A binder to this site has to handle both signs of charge on a small, mostly helical surface, where a cluster of aspartates lies among lysines, an arginine, a glutamate and several neutral polar side chains. The target is a bacterial GCM domain-containing protein, possibly one domain of it, and the binder is an antibody Fv.

Target sequence: MDWNRVEGNWKQVKGKIKEQWGRLTDDDLDQIDGNMDQLEGKIQERYGIEKDRVRRDLDDWYNRQTWN

Starting design: VH: EVQLLESGGGLVQPGGSLRLSCAASGFTISSYRMSWVRQAPGKGLEWVSSILRDSGNTYYADSVKGRFTISRDNSKNTLYLQMNSLRAEDTAVYYCARRNYDSVSNPGGKEVWGQGTTVTVSS VL: QAVLTQPASLSASPGASASLTCTLRSGINVGDYTIYWYQQKPGSPPQYLLRYYSDSDKQQGSGVPSRFSGSKDASANAGILLISGLQSEDEADYYCMIVHNSINVFGGGTKLTVL

In silico complex, binder last:
């Protein structure tokens, strides 16, 4: 996956992230600011799932999105 | 020691402009969300603007959109607030704040506020 | 309707506890927010006290005594700042804040009087 697309479009994408991971707060999303390590870490904190599982879920989510 | 020092406040007529500065020391401002928060005389706290890490993402209160611009100069470790088309209701003490930044994978520092700089908009 | 509502004033005796509330409007749920708390004494800038999302995700501000703590009351849709063992220096204005749609929203503040 190309996280440069996520980082460069964070204002537009964070709503889709929150739809998928509803436990992320608006404060969390602004702290993340498109940083992949921050996003993974916060998902791990909120959901209590291991890092490798978080990365796979993010890859799956990314591949389901329509990128323009 | 983490410190924030605001400057640039003063007396200005309605319709005028000011630029506030917030000099940061003890940390790198590009590593944190930075905010301006104001307090009118005898009133509560009102958030004005934030700039997220590594620039590009800025947010403004509706009351200041189109008139105020938040920015930073990473080489000077300084946050700015350009205030244009000032109104009497912009009269306040303006605080600079370093927002909290921590996570399991990236523990950071705690929120810190400056001492404030006073802006008075009066004829 | 204001996003955050705080009572304008609260009084409590030295040595007692004060429970300061920060109520979110209908349509948003306190469980979805980190609640930030600030203290401001007259003539001074606000000071960060603490933030609370859950018991496993909270933070005490630098130098803030452990007698200050945060919690949530889900049935009241409110964040709570508890100050135990009240001291005269706790007399101050107290503000809560949340980030909502990238807007930082402060409550109106509560003036705590220690009598």
């Amino acid at each position: 996956m190309d996280w440069n697309r996520v980082e460069g479009n964070w204002k537009q994408v964070k709503g889709k992230i929150k739809e998928q991971w509803g436990r992320l707060t608006d404060d969390d999303l602004d702290q993340i600011d498109g940083n992949m390590d921050q996003l993974e870490g916060k998902i791990q904190e909120r959901y209590g799932i291991e890092k490798d599982r978080v990365r796979r879920d993010l890859d799956d989510w990314y591949n389901r999105q329509t990128w323009n | 020691e983490v410190q924030l020092l605001e400057s640039g406040g003063g007396l200005v007529q309605p319709g005028g402009s000011l630029r506030l500065s917030c000099a940061a020391s003890g940390f790198t401002i590009s590593s944190y969300r930075m905010s301006w928060v104001r307090q009118a005389p005898g009133k509560g706290l009102e958030w004005v603007s934030s700039i997220l890490r590594d620039s590009g993402n800025t947010y403004y209160a509706d009351s200041v959109k189109g008139r105020f611009t938040i920015s930073r100069d990473n080489s000077k470790n300084t946050l700015y607030l350009q205030m244009n088309s000032l109104r009497a209701e912009d009269t306040a003490v303006y605080y600079c704040a370093r927002r909290n930044y921590d996570s399991v994978s990236n523990p950071g520092g705690k929120e810190v506020w400056g001492q404030g700089t006073t802006v008075t908009v009066s004829s | 309707q204001a996003v955050l509502t705080q009572p304008a004033s609260l009084s409590a005796s030295p040595g007692a506890s004060a429970s300061l509330t920060c109520t979110l409007r209908s349509g948003i749920n306190v469980g979805d927010y980190t609640i930030y708390w600030y203290q401001q004494k007259p003539g001074s800038p606000p000071q960060y006290l603490l933030r609370y999302y859950s018991d496993s995700d909270k933070q005490q501000g630098s130098g803030v005594p452990s007698r200050f703590s945060g919690s949530k009351d889900a049935s009241a849709n409110a964040g709570i700042l508890l100050i135990s063992g009240l001291q005269s220096e706790d007399e101050a204005d107290y503000y809560c804040m949340i980030v909502h749609n990238s807007i930082n929203v402060f409550g109106g503040g509560t003036k705590l009087t220690v009598l």

All structures and outcomes here are computed by a predictive model, and none has been confirmed by experiment. Binder residues are marked HC (heavy chain) or LC (light chain), and unmarked residues belong to the target. Numbering is sequential along each chain.

## Design 1

HC N100D + LC V99L is predicted to be severely damaging relative to the start, which remains the current lead. LC Val99, in CDR-L3, rests against Asp26 and Asp27, while HC Asn100, in CDR-H3, only grazes Gln31. The variant cannot be placed reliably on the target. Leucine may crowd the aspartates, or the added acid may repel them.

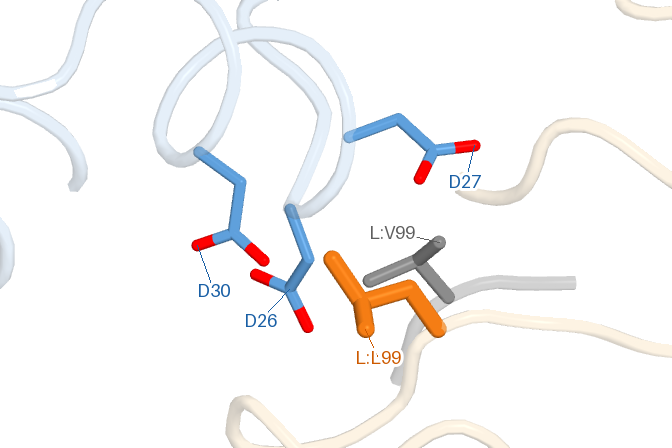
LC V99L is shown with target Asp26, Asp27 and Asp30, with the old side chain gray, the new one orange and target residues blue. The close-ups each come from a single predicted structure, whose polar contacts are dashed; the description keeps to bonds found in a majority of the models.

## Design 2

The calculation strongly disfavors HC N106T + LC V99K. HC Asn106, in CDR-H3, has no lasting target contact to lose, so suspicion falls on the LC swap. Lysine looks complementary to Asp26 and Asp27, yet no convincing binding mode emerges. Together with the leucine result, this suggests that LC position 99 needs a compact side chain, although neither swap is tested alone.

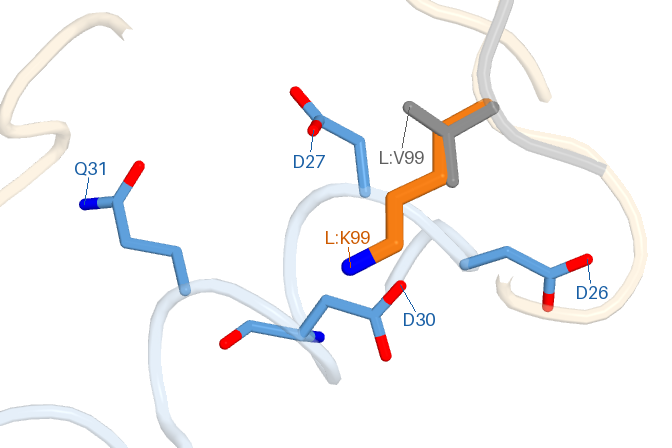
LC V99K is overlaid on the earlier design's pose, beside target Asp26, Asp27, Asp30 and Gln31.

## Design 3

HC D54F + HC D102K is expected to help greatly, and this design becomes the current lead. In CDR-H2, HC Asp54 has no steady partner, whereas phenylalanine lies against Asp33, Asn35 and Gln38 and hydrogen-bonds to Asp33 through its backbone. In CDR-H3, HC Lys102 keeps the backbone bond to Gln31 and adds a salt bridge to Glu45. HC Arg33 also trades its packing against Gln31 for a salt bridge to Asp30. Removing two carboxylates near an acidic surface probably adds to the benefit, but the credit cannot be divided between the swaps.

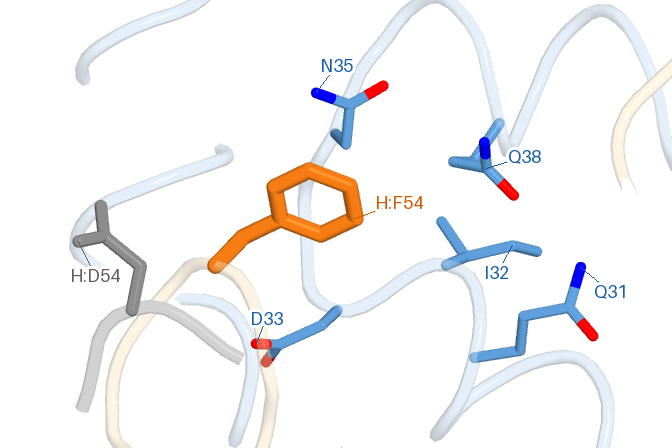
HC D54F is shown with target Gln31, Ile32, Asp33, Asn35 and Gln38.

## Design 4

HC S55Y + LC D57N is predicted to be highly deleterious. HC Ser55, in CDR-H2, bonds to Asp33 through both backbone and hydroxyl. LC Asp57, in CDR-L2, pairs with Arg46 while sitting near the like-charged Glu45. The variant's placement is uncertain, but tyrosine may be too large for the serine's spot, and asparagine cannot form the salt bridge.

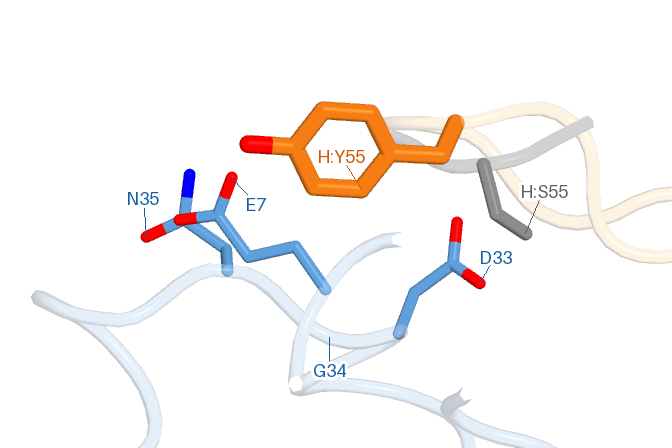
HC S55Y is shown with target Glu7, Asp33, Gly34 and Asn35.

## Design 5

HC F54L + HC S55D is expected to hurt badly. Leucine keeps the backbone bond to Asp33 and touches Asp33 and Glu7, but leaves Asn35 and Gln38. HC Asp55 loses both of the serine's bonds to Asp33, plausibly because the carboxylates repel. HC Arg33 also loses its bridge to Asp30, and gains elsewhere, including a bridge from HC Arg99 to Asp27, do not compensate.

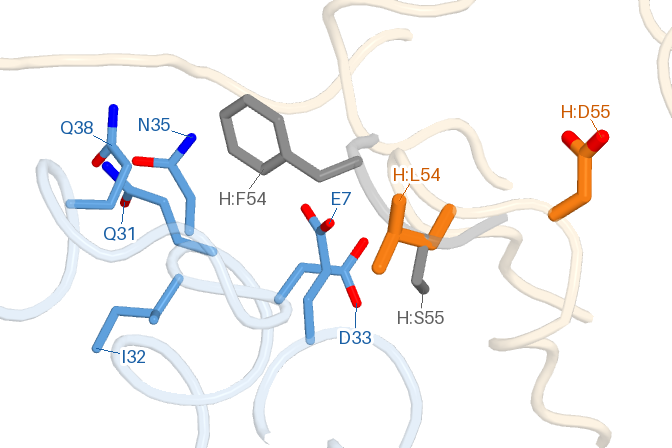
HC F54L + HC S55D is shown with target Glu7, Asp33, Asn35 and Gln38.

## Design 6

LC T34D + LC Y53P is predicted to be advantageous, and both swaps join the current lead. In CDR-L1, LC Thr34 only brushes Asp27 and Arg46. Aspartate there forms a salt bridge with Arg46 and both contacts and hydrogen-bonds Thr25, despite the nearby Asp27 and Asp28. In CDR-L2, proline gives up the tyrosine's packing against Thr25 and Arg46.

The surrounding charges rearrange. LC Asp57 leaves Arg46 and Glu45, LC Asp55 approaches Glu45, and framework LC Arg51 bridges to Asp27 while nearing Lys42. LC Asp34 appears to take over as the partner of Arg46, perhaps using room that the tyrosine vacates.

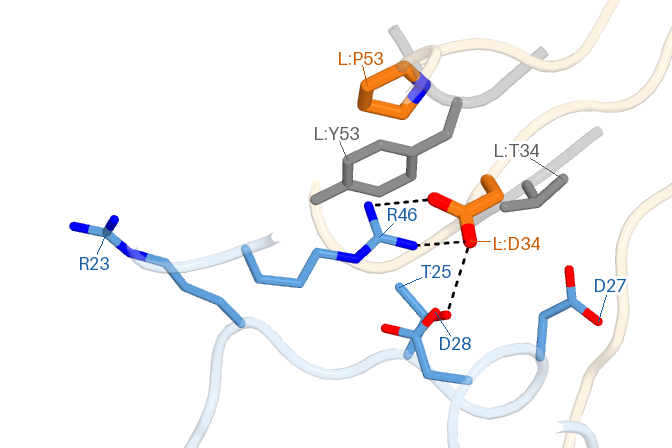
LC T34D + LC Y53P is shown with target Thr25, Asp27, Asp28 and Arg46.

## Design 7

HC F54L + LC H100N is heavily disfavored by the calculation. Leucine retains Asp33 and Asn35 but misses Gln38, and LC Asp34 loses hold of Thr25. LC position 100, in CDR-L3, only skims Asp26 with either residue. Both designs with HC Leu54 lose Gln38, which suggests that the ring's reach matters.

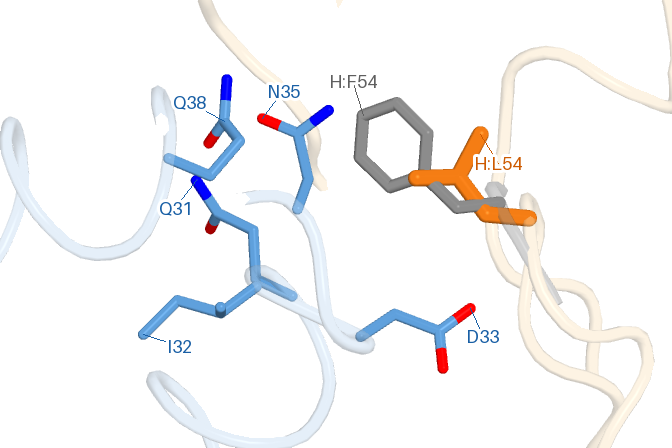
HC F54L is shown with target Asp33, Asn35 and Gln38.

## Design 8

HC R33S + LC D32T is predicted to be very damaging. HC Arg33, in CDR-H1, bridges both Asp27 and Asp30, while the short, neutral serine makes no lasting contact. LC position 32, in CDR-L1, stays at the fringe of Thr25, so the lost salt bridges are the likelier cause.

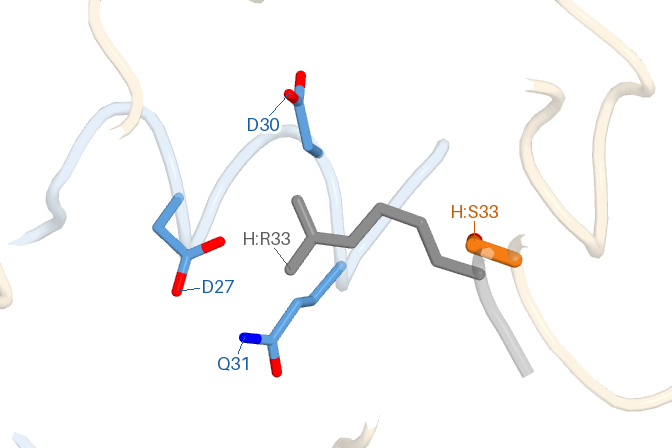
HC R33S is shown with target Asp27, Asp30 and Gln31.

## Design 9

HC S55G + HC Y101I is expected to hurt substantially. Glycine bonds to Asp33 through its backbone but lacks the serine hydroxyl. In CDR-H3, HC Tyr101 lightly touches Gln31 and Gln38, and isoleucine brushes only Gln31. HC Gly56 and HC Asn57 gain bonds to Asp33 and HC Arg99 bridges to Asp27, but HC Arg33 loses its bridge to Asp30. That loss, or a floppier loop, may outweigh the gains.

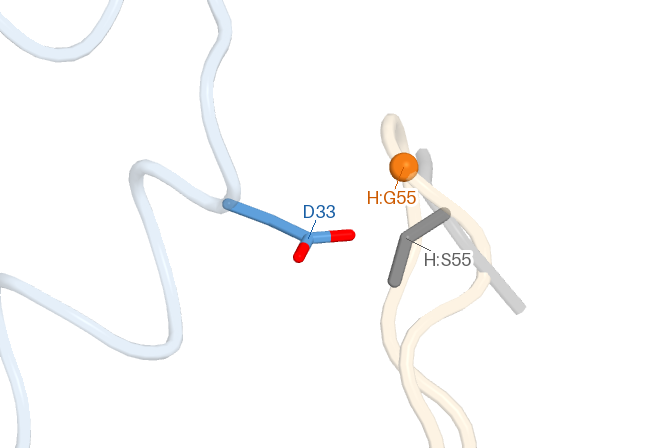
HC S55G is shown with target Asp33.

## Design 10

The calculation disfavors HC L52H + HC Y101T. In CDR-H2, histidine sits against Asp30 and Asp33 just as leucine does, and threonine keeps the tyrosine's marginal contacts. Elsewhere, HC Lys102 gains a backbone bond to Lys42 and LC Asp34 disengages from Thr25. The contacts at the swapped positions do not explain the decline.

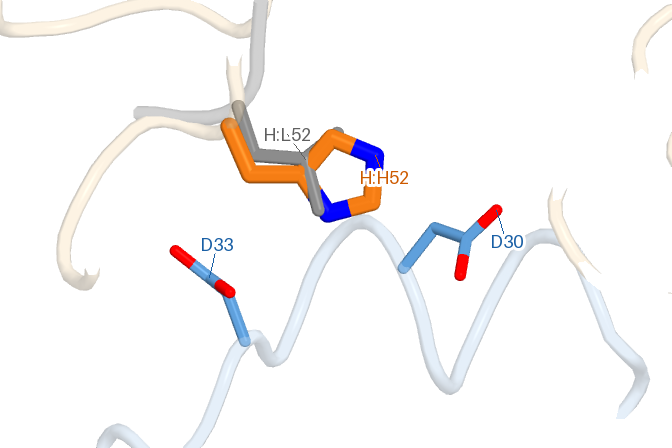
HC L52H is shown with target Asp30 and Asp33.

## Design 11

HC F54S + LC D34T is predicted to be strongly deleterious. No dependable complex is modelled, so only the old contacts offer clues. Serine is probably too small to cover Asp33, Asn35 and Gln38 as the ring does, and the return to threonine removes the charge that pairs with Arg46.

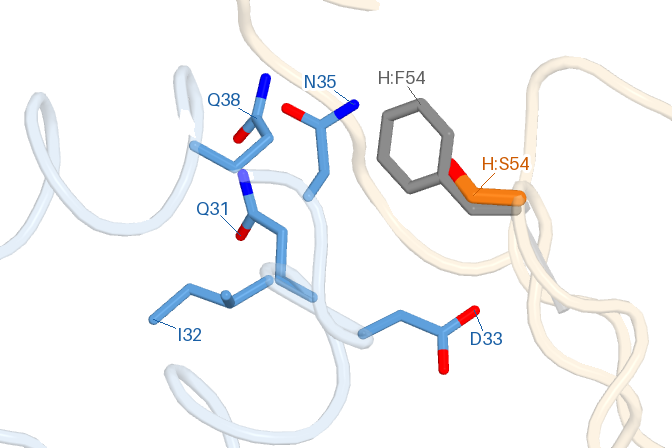
HC F54S is shown with target Asp33, Asn35 and Gln38.

## Design 12

HC S103T + LC N101D is predicted to be neutral, and the current lead stands. In CDR-H3, threonine leans on Lys42, where serine merely grazes Gln38. LC position 101, in CDR-L3, bonds to Asp26 through its backbone with either residue, which may be why an acid is tolerated there.

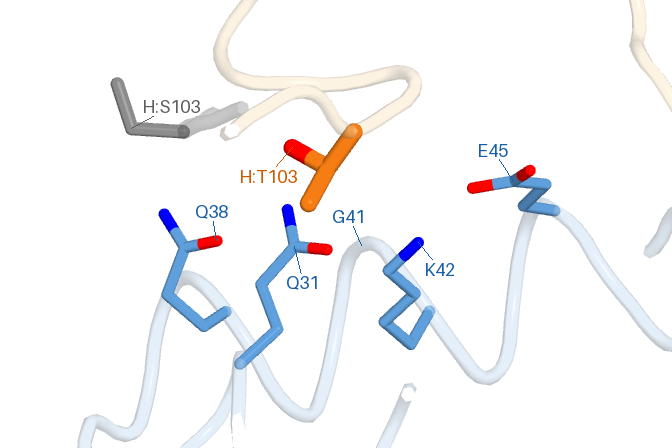
HC S103T is shown near target Gln38, Lys42 and Glu45, with the old binder overlaid on the new pose.

## Design 13

HC R33H + LC D32H is expected to hurt severely. HC His33 bonds to the backbone of Asp30 and contacts Gln31 and Asp33, but both salt bridges disappear. LC His32 remains peripheral, and LC Asp34 loses Thr25. Shorter and mostly uncharged, histidine seems a poor substitute for arginine among these acids.

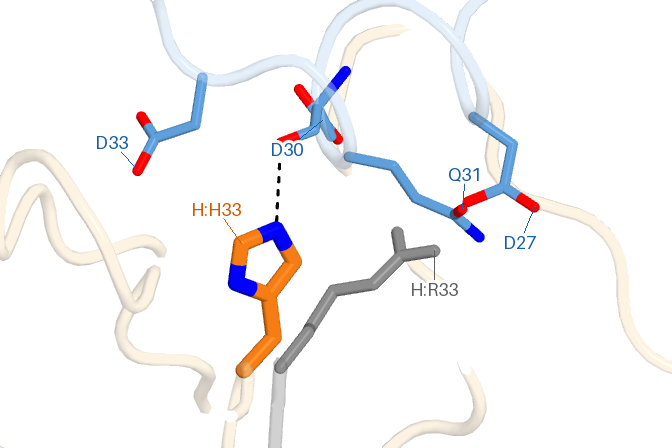
HC R33H is shown with target Asp27, Asp30, Gln31 and Asp33.

## Design 14

HC R99K + LC S102Y is sharply disfavored by the calculation. HC Arg99, in CDR-H3, has only a glancing contact with Asp27, while LC Ser102, in CDR-L3, hydrogen-bonds to Asp30. The variant has no trustworthy placement. Since lysine preserves the charge, the bulk of tyrosine is the more plausible problem.

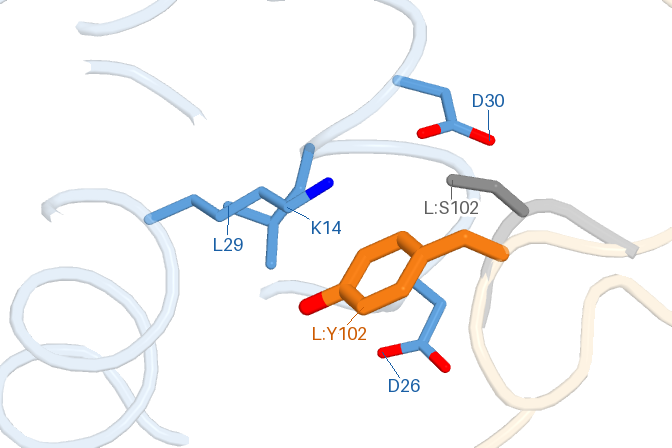
LC S102Y is shown with target Lys14, Asp26, Leu29 and Asp30.

## Design 15

HC R33A + HC K102N is predicted to be damaging. Alanine gives up Asp27 and Asp30. Asparagine loses the Glu45 bridge, and its backbone bonds to Lys42 in place of Gln31 and Gln38. Lost charge pairing fits the decline, though the contacts do not explain why it is milder than in the other designs that replace HC Arg33.

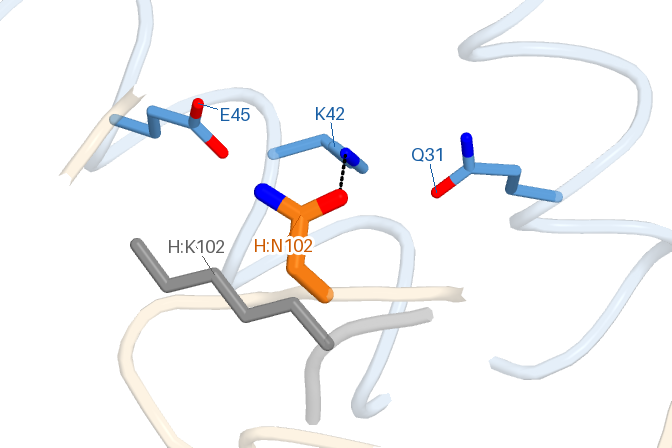
HC K102N is shown with target Gln31, Lys42 and Glu45.

## What the target wants

Design 6 is the best of the series, with a predicted interface far better than the start's. It carries HC D54F + HC D102K + LC T34D + LC Y53P.

Final design: VH: EVQLLESGGGLVQPGGSLRLSCAASGFTISSYRMSWVRQAPGKGLEWVSSILRFSGNTYYADSVKGRFTISRDNSKNTLYLQMNSLRAEDTAVYYCARRNYKSVSNPGGKEVWGQGTTVTVSS VL: QAVLTQPASLSASPGASASLTCTLRSGINVGDYDIYWYQQKPGSPPQYLLRYPSDSDKQQGSGVPSRFSGSKDASANAGILLISGLQSEDEADYYCMIVHNSINVFGGGTKLTVL

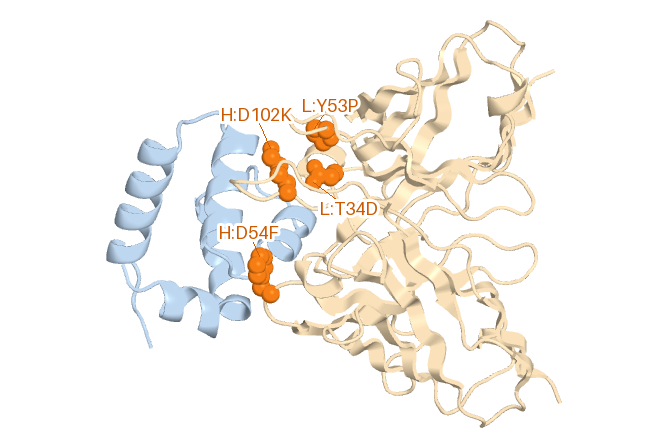
The whole final complex is shown with the target pale blue, the binder pale orange and side chains that differ from the start as orange spheres.

The predictions favor charges matched to their local partners: HC Arg33 with Asp27 and Asp30, LC Arg51 with Asp27, HC Lys102 with Glu45, and LC Asp34, accompanied by LC Pro53, with Arg46. Around target Asp33, they favor an aromatic ring at HC position 54, a small hydroxyl at HC position 55 and leucine at HC position 52. LC Tyr36, LC Val99 and LC Ser102 complete the contact with the aspartate cluster, while HC position 103 and LC position 101 accept conservative changes.

The predictions disfavor designs that remove HC Arg33, shrink HC Phe54, put an acid or glycine at HC position 55, or add bulk at HC Ser55, LC Val99 or LC Ser102. Because every swap comes with a partner, each of these preferences remains an inference.